Biochemist: The target is a bacterial tRNA (cytidine(34)-2'-O)-methyltransferase.

Target sequence: MHIALLTPEIPGNTGNIGRLAVGIGARLHLIHPLGFSTSEKAVRRAGIDHWRLVDVVEHDSLAAFLGWAGGRPLHLFSSHGRRPHTACPFARGDVLLFGPESVGLPTALVDAHGAWRVPMPGPVRSLNLSNAVAVVSYAALQRISPSLFAETP

Starting minibinder: QEFESESDRRAYKAALRMFEYFLMRGLSEDSVELLKEIIRILKSLPPQEDVDNLIRFIESLIRRLEAQ

Predicted structure:
Amino acid sequence: MHIALLTPEIPGNTGNIGRLAVGIGARLHLIHPLGFSTSEKAVRRAGIDHWRLVDVVEHDSLAAFLGWAGGRPLHLFSSHGRRPHTACPFARGDVLLFGPESVGLPTALVDAHGAWRVPMPGPVRSLNLSNAVAVVSYAALQRISPSLFAETP
Amino acid sequence: QEFESESDRRAYKAALRMFEYFLMRGLSEDSVELLKEIIRILKSLPPQEDVDNLIRFIESLIRRLEAQ
């Protein structure tokens, strides 16, 4: 599974997503420009304890990332998506793409490619980025790796 | 991606700027024509896996837009 963040802006969110990625065995993709430095000093100042364990790849641009992604199924997550994330046909090795905290994914890309949403029954527009990634990633795991959710002996 | 020719590097960068323009402006009547022009520029470059993947991705966007 690949978790991709376009232009993440808040280092604490990326740190939380990094911990999640380690815990579920996902590769984390950071798509520049970033709102913060990923240097060891900057990560340590932000209080991100698990960053050295993260399988992280950086991409110079969205276009460079798309060139890397190849034929892998690409799923976009946006509060403007027409279908709920639970309907996403998650498979092993799929790419989950999330937008910047402030603005989300480019509307042209969402409209042309299609996107999935995390439904919000309450009066807020969307979840915090790290929460949205966790919700989507665990929905993907439940579909891809149902044995992880089996009763323990 | 790597290019030996400076003109190829400039063409690739121009195609990327056009793609960023598509992303920023939102969908419009000329979006499909813009995406086709980006593909034409990318296809003029020497073959590379990442360029070919980007071409295929943009082709998929065009197909979805034309089916709407």
């Amino acid at each position: 599974m690949h978790i991709a963040l376009l232009t993440p802006e808040i280092p604490g969110n990326t740190g939380n997503i990094g911990r999640l990625a380690v815990g579920i065995g996902a590769r984390l993709h950071l798509i520049h420009p970033l709102g913060f430095s990923t240097s060891e000093k900057a990560v340590r100042r932000a209080g991100i304890d698990h960053w050295r364990l993260v399988d992280v790849v950086e991409h110079d641009s969205l276009a460079a990332f798309l060139g890397w992604a190849g034929g892998r199924p690409l799923h976009l997550f946006s509060s403007h998506g027409r279908r709920p994330h639970t309907a996403c046909p998650f498979a092993r090795g799929d790419v989950l793409l999330f937008g910047p905290e402030s603005v989300g994914l480019p509307t042209a890309l969402v409209d042309a490619h299609g996107a999935w949403r995390v439904p919000m029954p309450g009066p807020v527009r969307s979840l915090n980025l790290s929460n949205a990634v966790a919700v989507v990633s665990y929905a993907a795991l439940q579909r891809i790796s149902p044995s992880l959710f089996a009763e323990t002996p | 991606q790597e290019f030996e020719s400076e003109s190829d590097r400039r063409a690739y960068k121009a195609a990327l700027r056009m793609f960023e323009y598509f992303l920023m402006r939102g969908l419009s009547e000329d979006s499909v024509e813009l995406l086709k022009e980006i593909i034409r520029i990318l296809k003029s470059l020497p073959p590379q896996e990442d360029v070919d993947n980007l071409i295929r991705f943009i082709e998929s966007l065009i197909r979805r837009l034309e089916a709407q």

All structures and binding outcomes here are computed predictions, and none has been measured.

What does G26S do to the binder?

Structural biologist: Predicted affinity rises. The binder's loop residue Gly26 grazes the target's Thr107 and Ala108, while serine makes no lasting contact, so the contacts don't explain the gain. Serine may restrain a flexible loop. G26S joins the parent sequence.

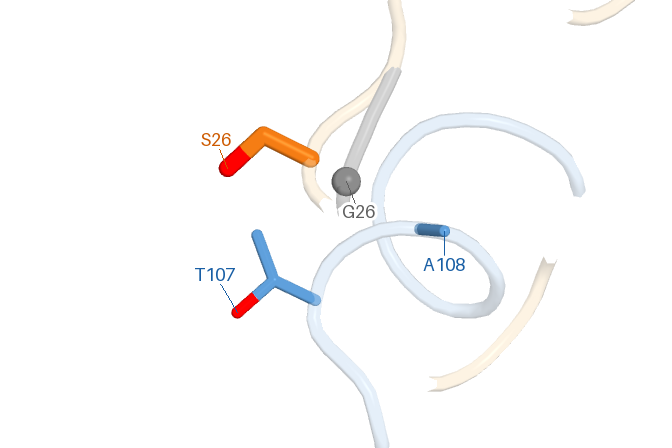
G26S near target Thr107 and Ala108, with old side chains gray, new ones orange and target residues blue. Only one of the repeated predictions is pictured each time, with dashes for its possible hydrogen bonds; only those that persist from model to model count as bonds in the text.

Biochemist: What about L27I+I39V+N53G+R56E?

Structural biologist: It ranks better and becomes the parent sequence. In binder helix 3, Glu56 lies against the target's Gly70 and Gly71, where arginine had no stable contact. Gly53 gives up asparagine's hydrogen bond to the target's Gly67 backbone, perhaps letting the helix settle differently. The binder's Ile27 keeps leucine's contact with target Ala108 but loses Asp111, and position 39 stays off the interface. No single replacement can take the credit.

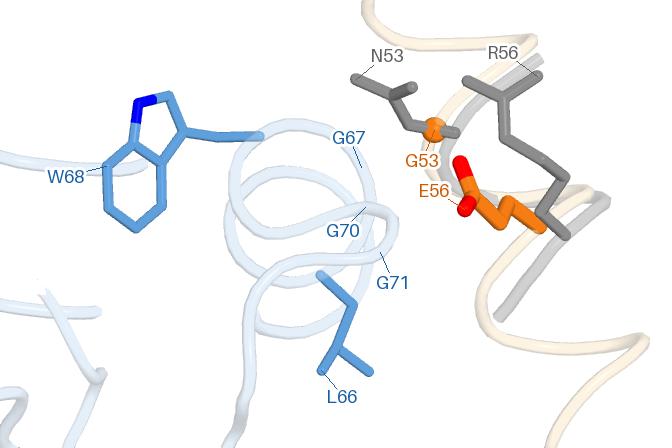
N53G and R56E beside target Leu66, Gly67, Trp68, Gly70 and Gly71.

Biochemist: How does L16N+F19V+R64F+L65M fare?

Structural biologist: It ranks far worse, with no reliable pose. In the parent, binder Phe19 rests on target Leu66, Leu65 on Ala112, and Arg64 hydrogen-bonds to the His113 backbone. Valine has less reach and phenylalanine's side chain cannot donate that bond, so both helices may lose their grip.

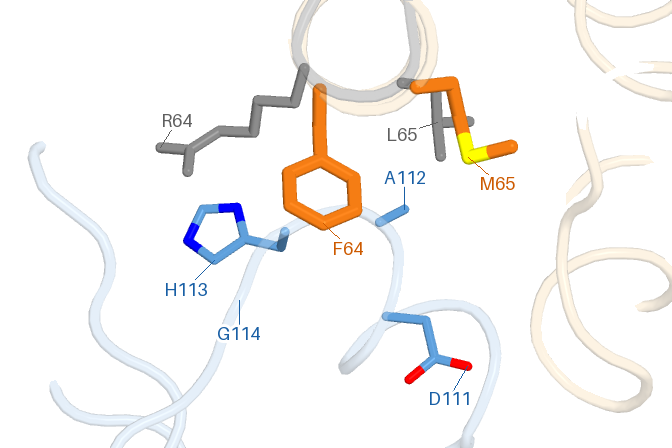
R64F and L65M overlaid on the parent's pose, near target Asp111, Ala112 and His113.

Biochemist: And I27T+G53R+F57H+Q68I?

Structural biologist: Predicted affinity falls sharply, and the binder's placement becomes uncertain. The parent's Phe57 sits against the target's Leu66, Leu74 and Leu109, a greasy patch that probably suits polar histidine poorly. Arginine at binder position 53 may crowd the target, and the parent's Gln68 bond to the target's Asp111 backbone could also be at stake.

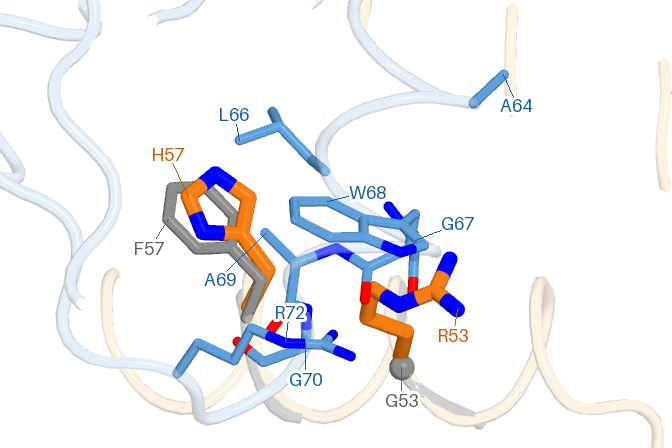
F57H and G53R overlaid on the parent's pose, near target Leu66, Gly67 and Gly70.

Biochemist: What happens with S60N?

Structural biologist: The ranking is essentially unchanged, so the parent stays. Ser60, in binder helix 3, has no persistent contact, and asparagine only brushes the target's Gly71. This looks like a peripheral position where either small polar residue serves.

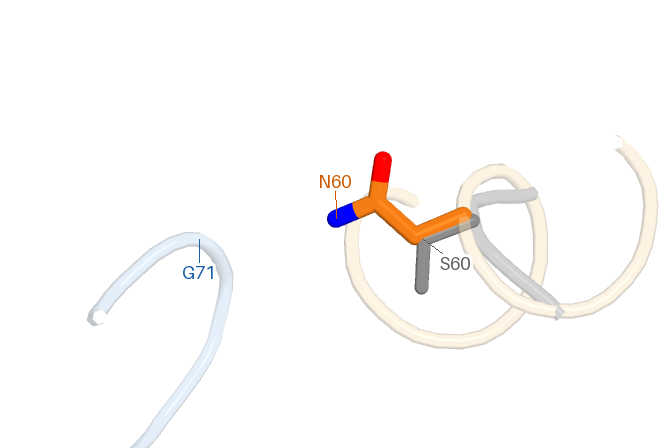
S60N beside target Gly71.

Biochemist: And F19M?

Structural biologist: It is about level by the score and is not carried forward. In binder helix 1, methionine contacts target Ala63 where phenylalanine contacted Leu66. Binder Leu16 and Leu54 gain packing on target Ala63 and Gly67 respectively, while binder Leu23 trades Pro106 for Leu62. A flexible hydrophobic chain seems to allow a different but comparable fit.

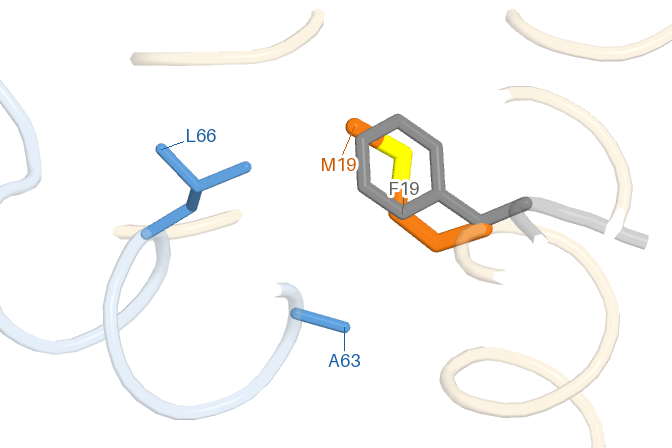
F19M with target Ala63 and Leu66.

Biochemist: What comes of L16D+F19M+F22L+L65F?

Structural biologist: This variant is far inferior by the score. Binder Asp16 gains a hydrogen bond to target Ser61, but Leu22 scarcely reaches target Ala108, which phenylalanine covered, and Phe65 loses leucine's contact with Ala112. Binder Glu56 also leaves the target's glycine loop. Since F19M alone is neutral, the other replacements or their combination probably cause the drop.

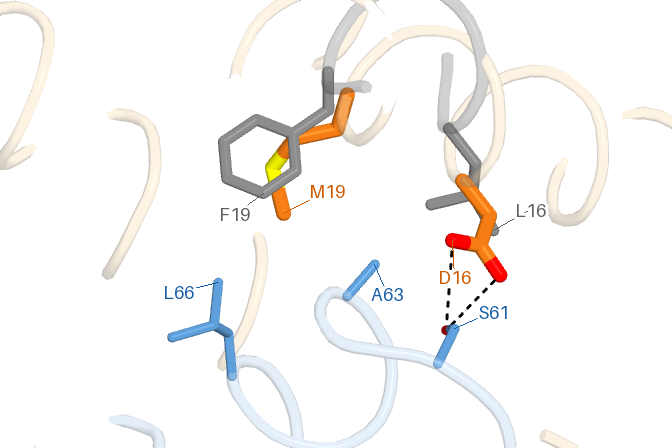
L16D and F19M with target Ser61, Ala63 and Leu66.

Biochemist: Where does L23M+E49L+E56L+L61K land?

Structural biologist: Far below the parent in predicted affinity. Binder Met23 keeps leucine's contacts with target Pro106 and Leu109, Leu49 remains marginal, and Lys61 even adds a hydrogen bond to target His113. However, binder Leu56 lacks glutamate's contact with Gly70 and Gly71, Phe57 leaves target Leu74, and Gln68 loses its backbone bond. Those losses, or a charge placed beside hydrophobic packing, may outweigh the gains.

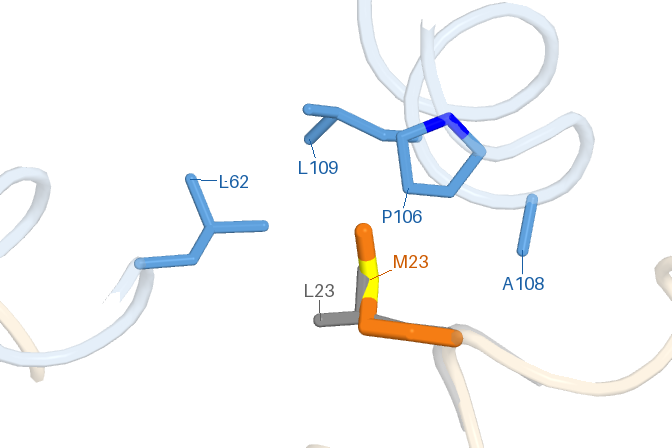
L23M with target Leu62, Pro106, Ala108 and Leu109.

Biochemist: What about L16V+F57V+L61Q+R64A?

Structural biologist: It ranks much worse and has no dependable pose. Binder helix 3 is altered on successive turns. Val57 is probably too short to span the target's leucines, Gln61 puts a polar group where leucine met target Ala112 and His113, and Ala64 cannot supply arginine's hydrogen bond.

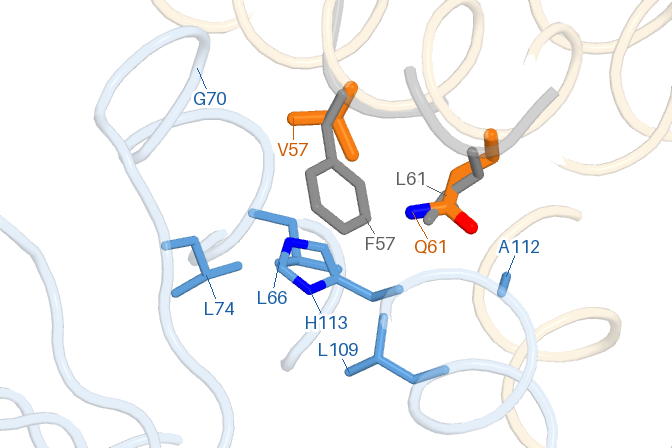
F57V and L61Q with target Leu66, Leu74, Leu109, Ala112 and His113.

Biochemist: How about L16K+L23F+L54K+F57M?

Structural biologist: Predicted affinity falls steeply, leaving no clear binding mode. The parent's Leu16 and Leu54 only skim the target helix around Ala63, but lysines would bring charge to a largely nonpolar surface. Binder Phe23 might also be too bulky against target Pro106 and Leu109, and Met57 lacks the ring that meets the target's leucines.

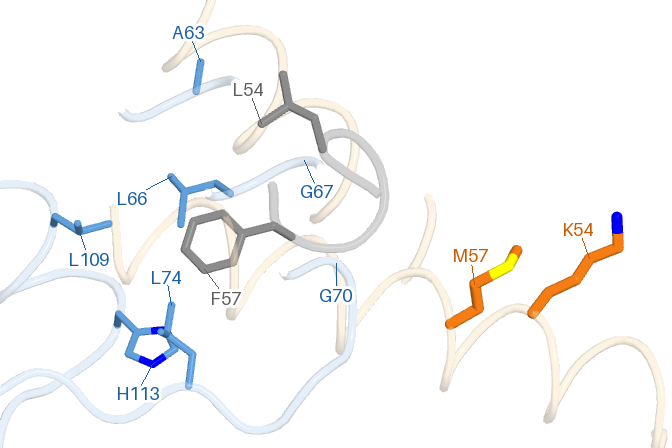
F57M and L54K overlaid on the parent's pose, near target Ala63, Leu66, Leu74 and Leu109.

Biochemist: And Q1I+F19H+F22N+L23F?

Structural biologist: It is greatly inferior by the score, and no convincing complex emerges. The parent's Gln1 is marginal, but its Phe19, Phe22 and Leu23 form a hydrophobic face on helix 1, covering target Leu66, Ala108, Pro106 and Leu109. Histidine and asparagine make that face more polar, a plausible cause, although L23F may contribute.

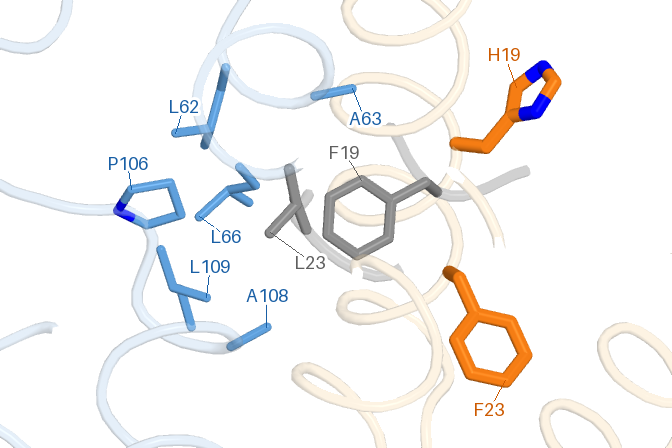
L23F and F19H overlaid on the parent's pose, near target Leu66, Pro106 and Leu109.

Biochemist: What does F19Y+R25A+I27M+L54M give?

Structural biologist: A far worse ranking, without a trustworthy pose. The parent's Arg25 and Leu54 touch the target only lightly, while its Ile27 leans on target Ala108. Tyrosine's hydroxyl may be unwelcome near target Leu66, or the methionines may disturb the binder's own packing, but the contacts don't settle it.

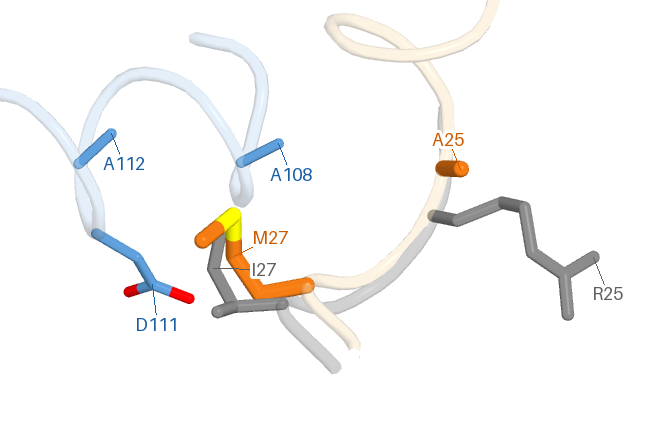
I27M and R25A with target Ala108, Asp111 and Ala112.

Biochemist: How does F22Y+R25K+L54I+R64E compare?

Structural biologist: Predicted affinity is much lower. Binder Tyr22 still covers target Ala108, Lys25 stays peripheral, and Ile54 gains packing on target Gly67. Binder Glu64, though, loses arginine's packing and backbone bond at target His113, and a carboxylate is a poor hydrogen-bond donor. That is a reasonable suspect, but binder Ile27 also leaves Ala108 and Leu23 shifts away from Pro106.

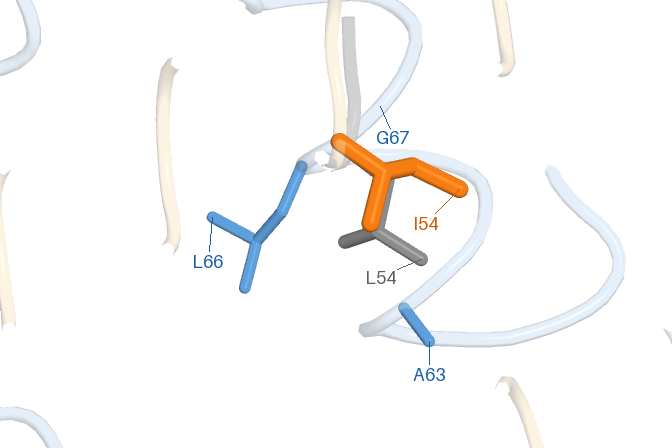
L54I with target Ala63, Leu66 and Gly67.

Biochemist: And L16V+F19L+F57L+L61R?

Structural biologist: It ranks far worse, with the pose unresolved. Both binder phenylalanines that meet target Leu66 become smaller leucines, so hydrophobicity alone may not suffice. Binder Arg61 also brings bulk and charge against target Ala112 and His113, and these effects cannot be separated.

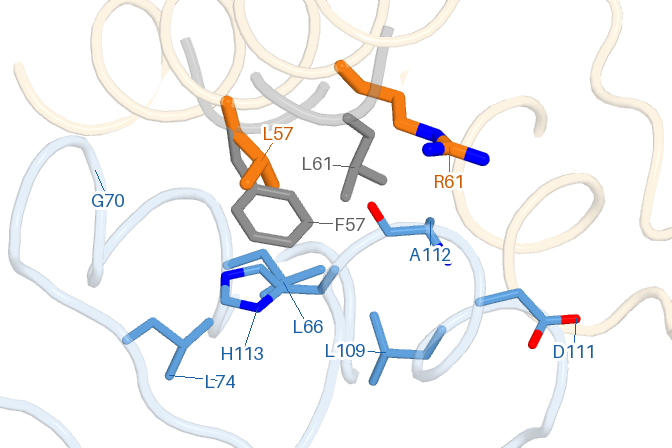
F57L and L61R with target Leu66, Leu74, Leu109, Ala112 and His113.

Biochemist: What about F19L+G53A+F57M+R64Y?

Structural biologist: It is markedly inferior by the score and cannot be placed with confidence. The binder again loses both rings around target Leu66, along with the arginine that bonds to His113. Every variant replacing binder Phe57 fares badly, which suggests it matters, though none changes it alone.

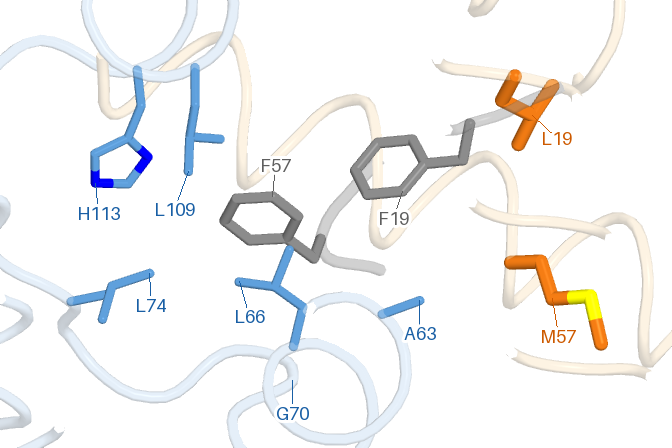
F57M and F19L overlaid on the parent's pose, near target Ala63, Leu66, Leu74 and Leu109.

Biochemist: What does S28Q do?

Structural biologist: Predicted affinity falls heavily, and no credible pose remains. Binder Ser28 has no regular target contact, so the contacts offer no explanation. It lies in the loop before helix 2, where serine might cap the helix or shape the turn that presents Ile27.

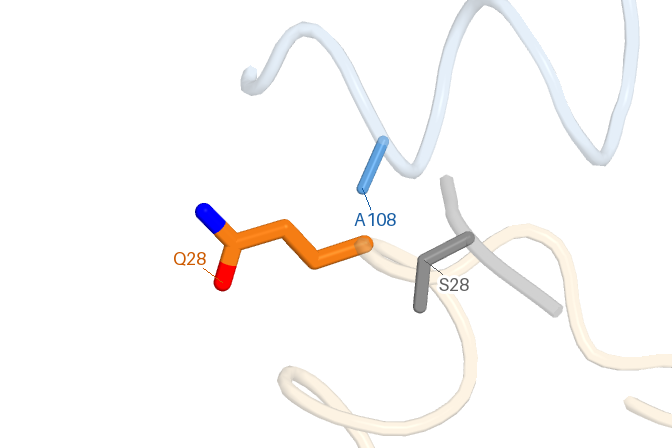
S28Q overlaid on the parent's pose, near target Ala108.

Biochemist: Which design comes out on top?

Structural biologist: The one carrying G26S+L27I+I39V+N53G+R56E, which ranks far better than the start and has a confidently predicted interface.

Final sequence: QEFESESDRRAYKAALRMFEYFLMRSISEDSVELLKEIVRILKSLPPQEDVDGLIEFIESLIRRLEAQ

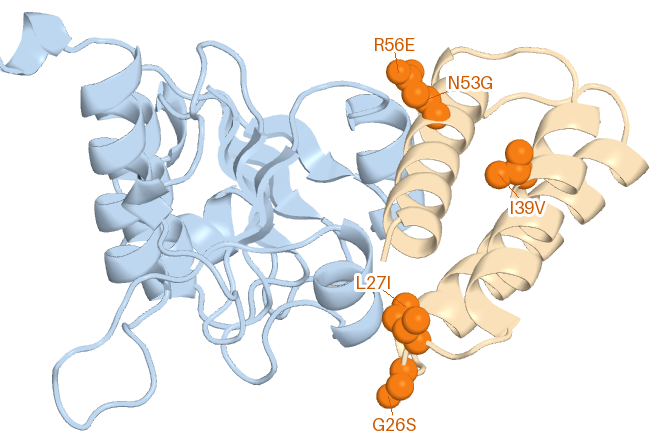
The final complex, with the target pale blue, the binder pale orange and side chains differing from the start as orange spheres.

Biochemist: What does this target want from a binder?

Structural biologist: The predictions favor hydrophobic packing from binder helices 1 and 3, with polar contacts at the edge. Binder Phe57 covers target Leu66, Leu74 and Leu109. Helix 1 supplies phenylalanine or methionine at 19, Phe22 against target Ala108, and Leu23 against Pro106 and Leu109. Binder Ile27 also meets Ala108, while Leu61 and Leu65 flank target Ala112.

At the rim, they favor binder Gly53 and Glu56 by the target's glycine loop, with Arg64 and Gln68 bonding to the backbone of target His113 and Asp111. The binder's loop does best with serines at 26 and 28, while position 60 accepts serine or asparagine.

They disfavor glutamine at binder position 28, and variants that shrink the aromatic contacts, make the hydrophobic face polar or charged, or replace Arg64. Those last patterns come from combined replacements, so each position's share remains an inference.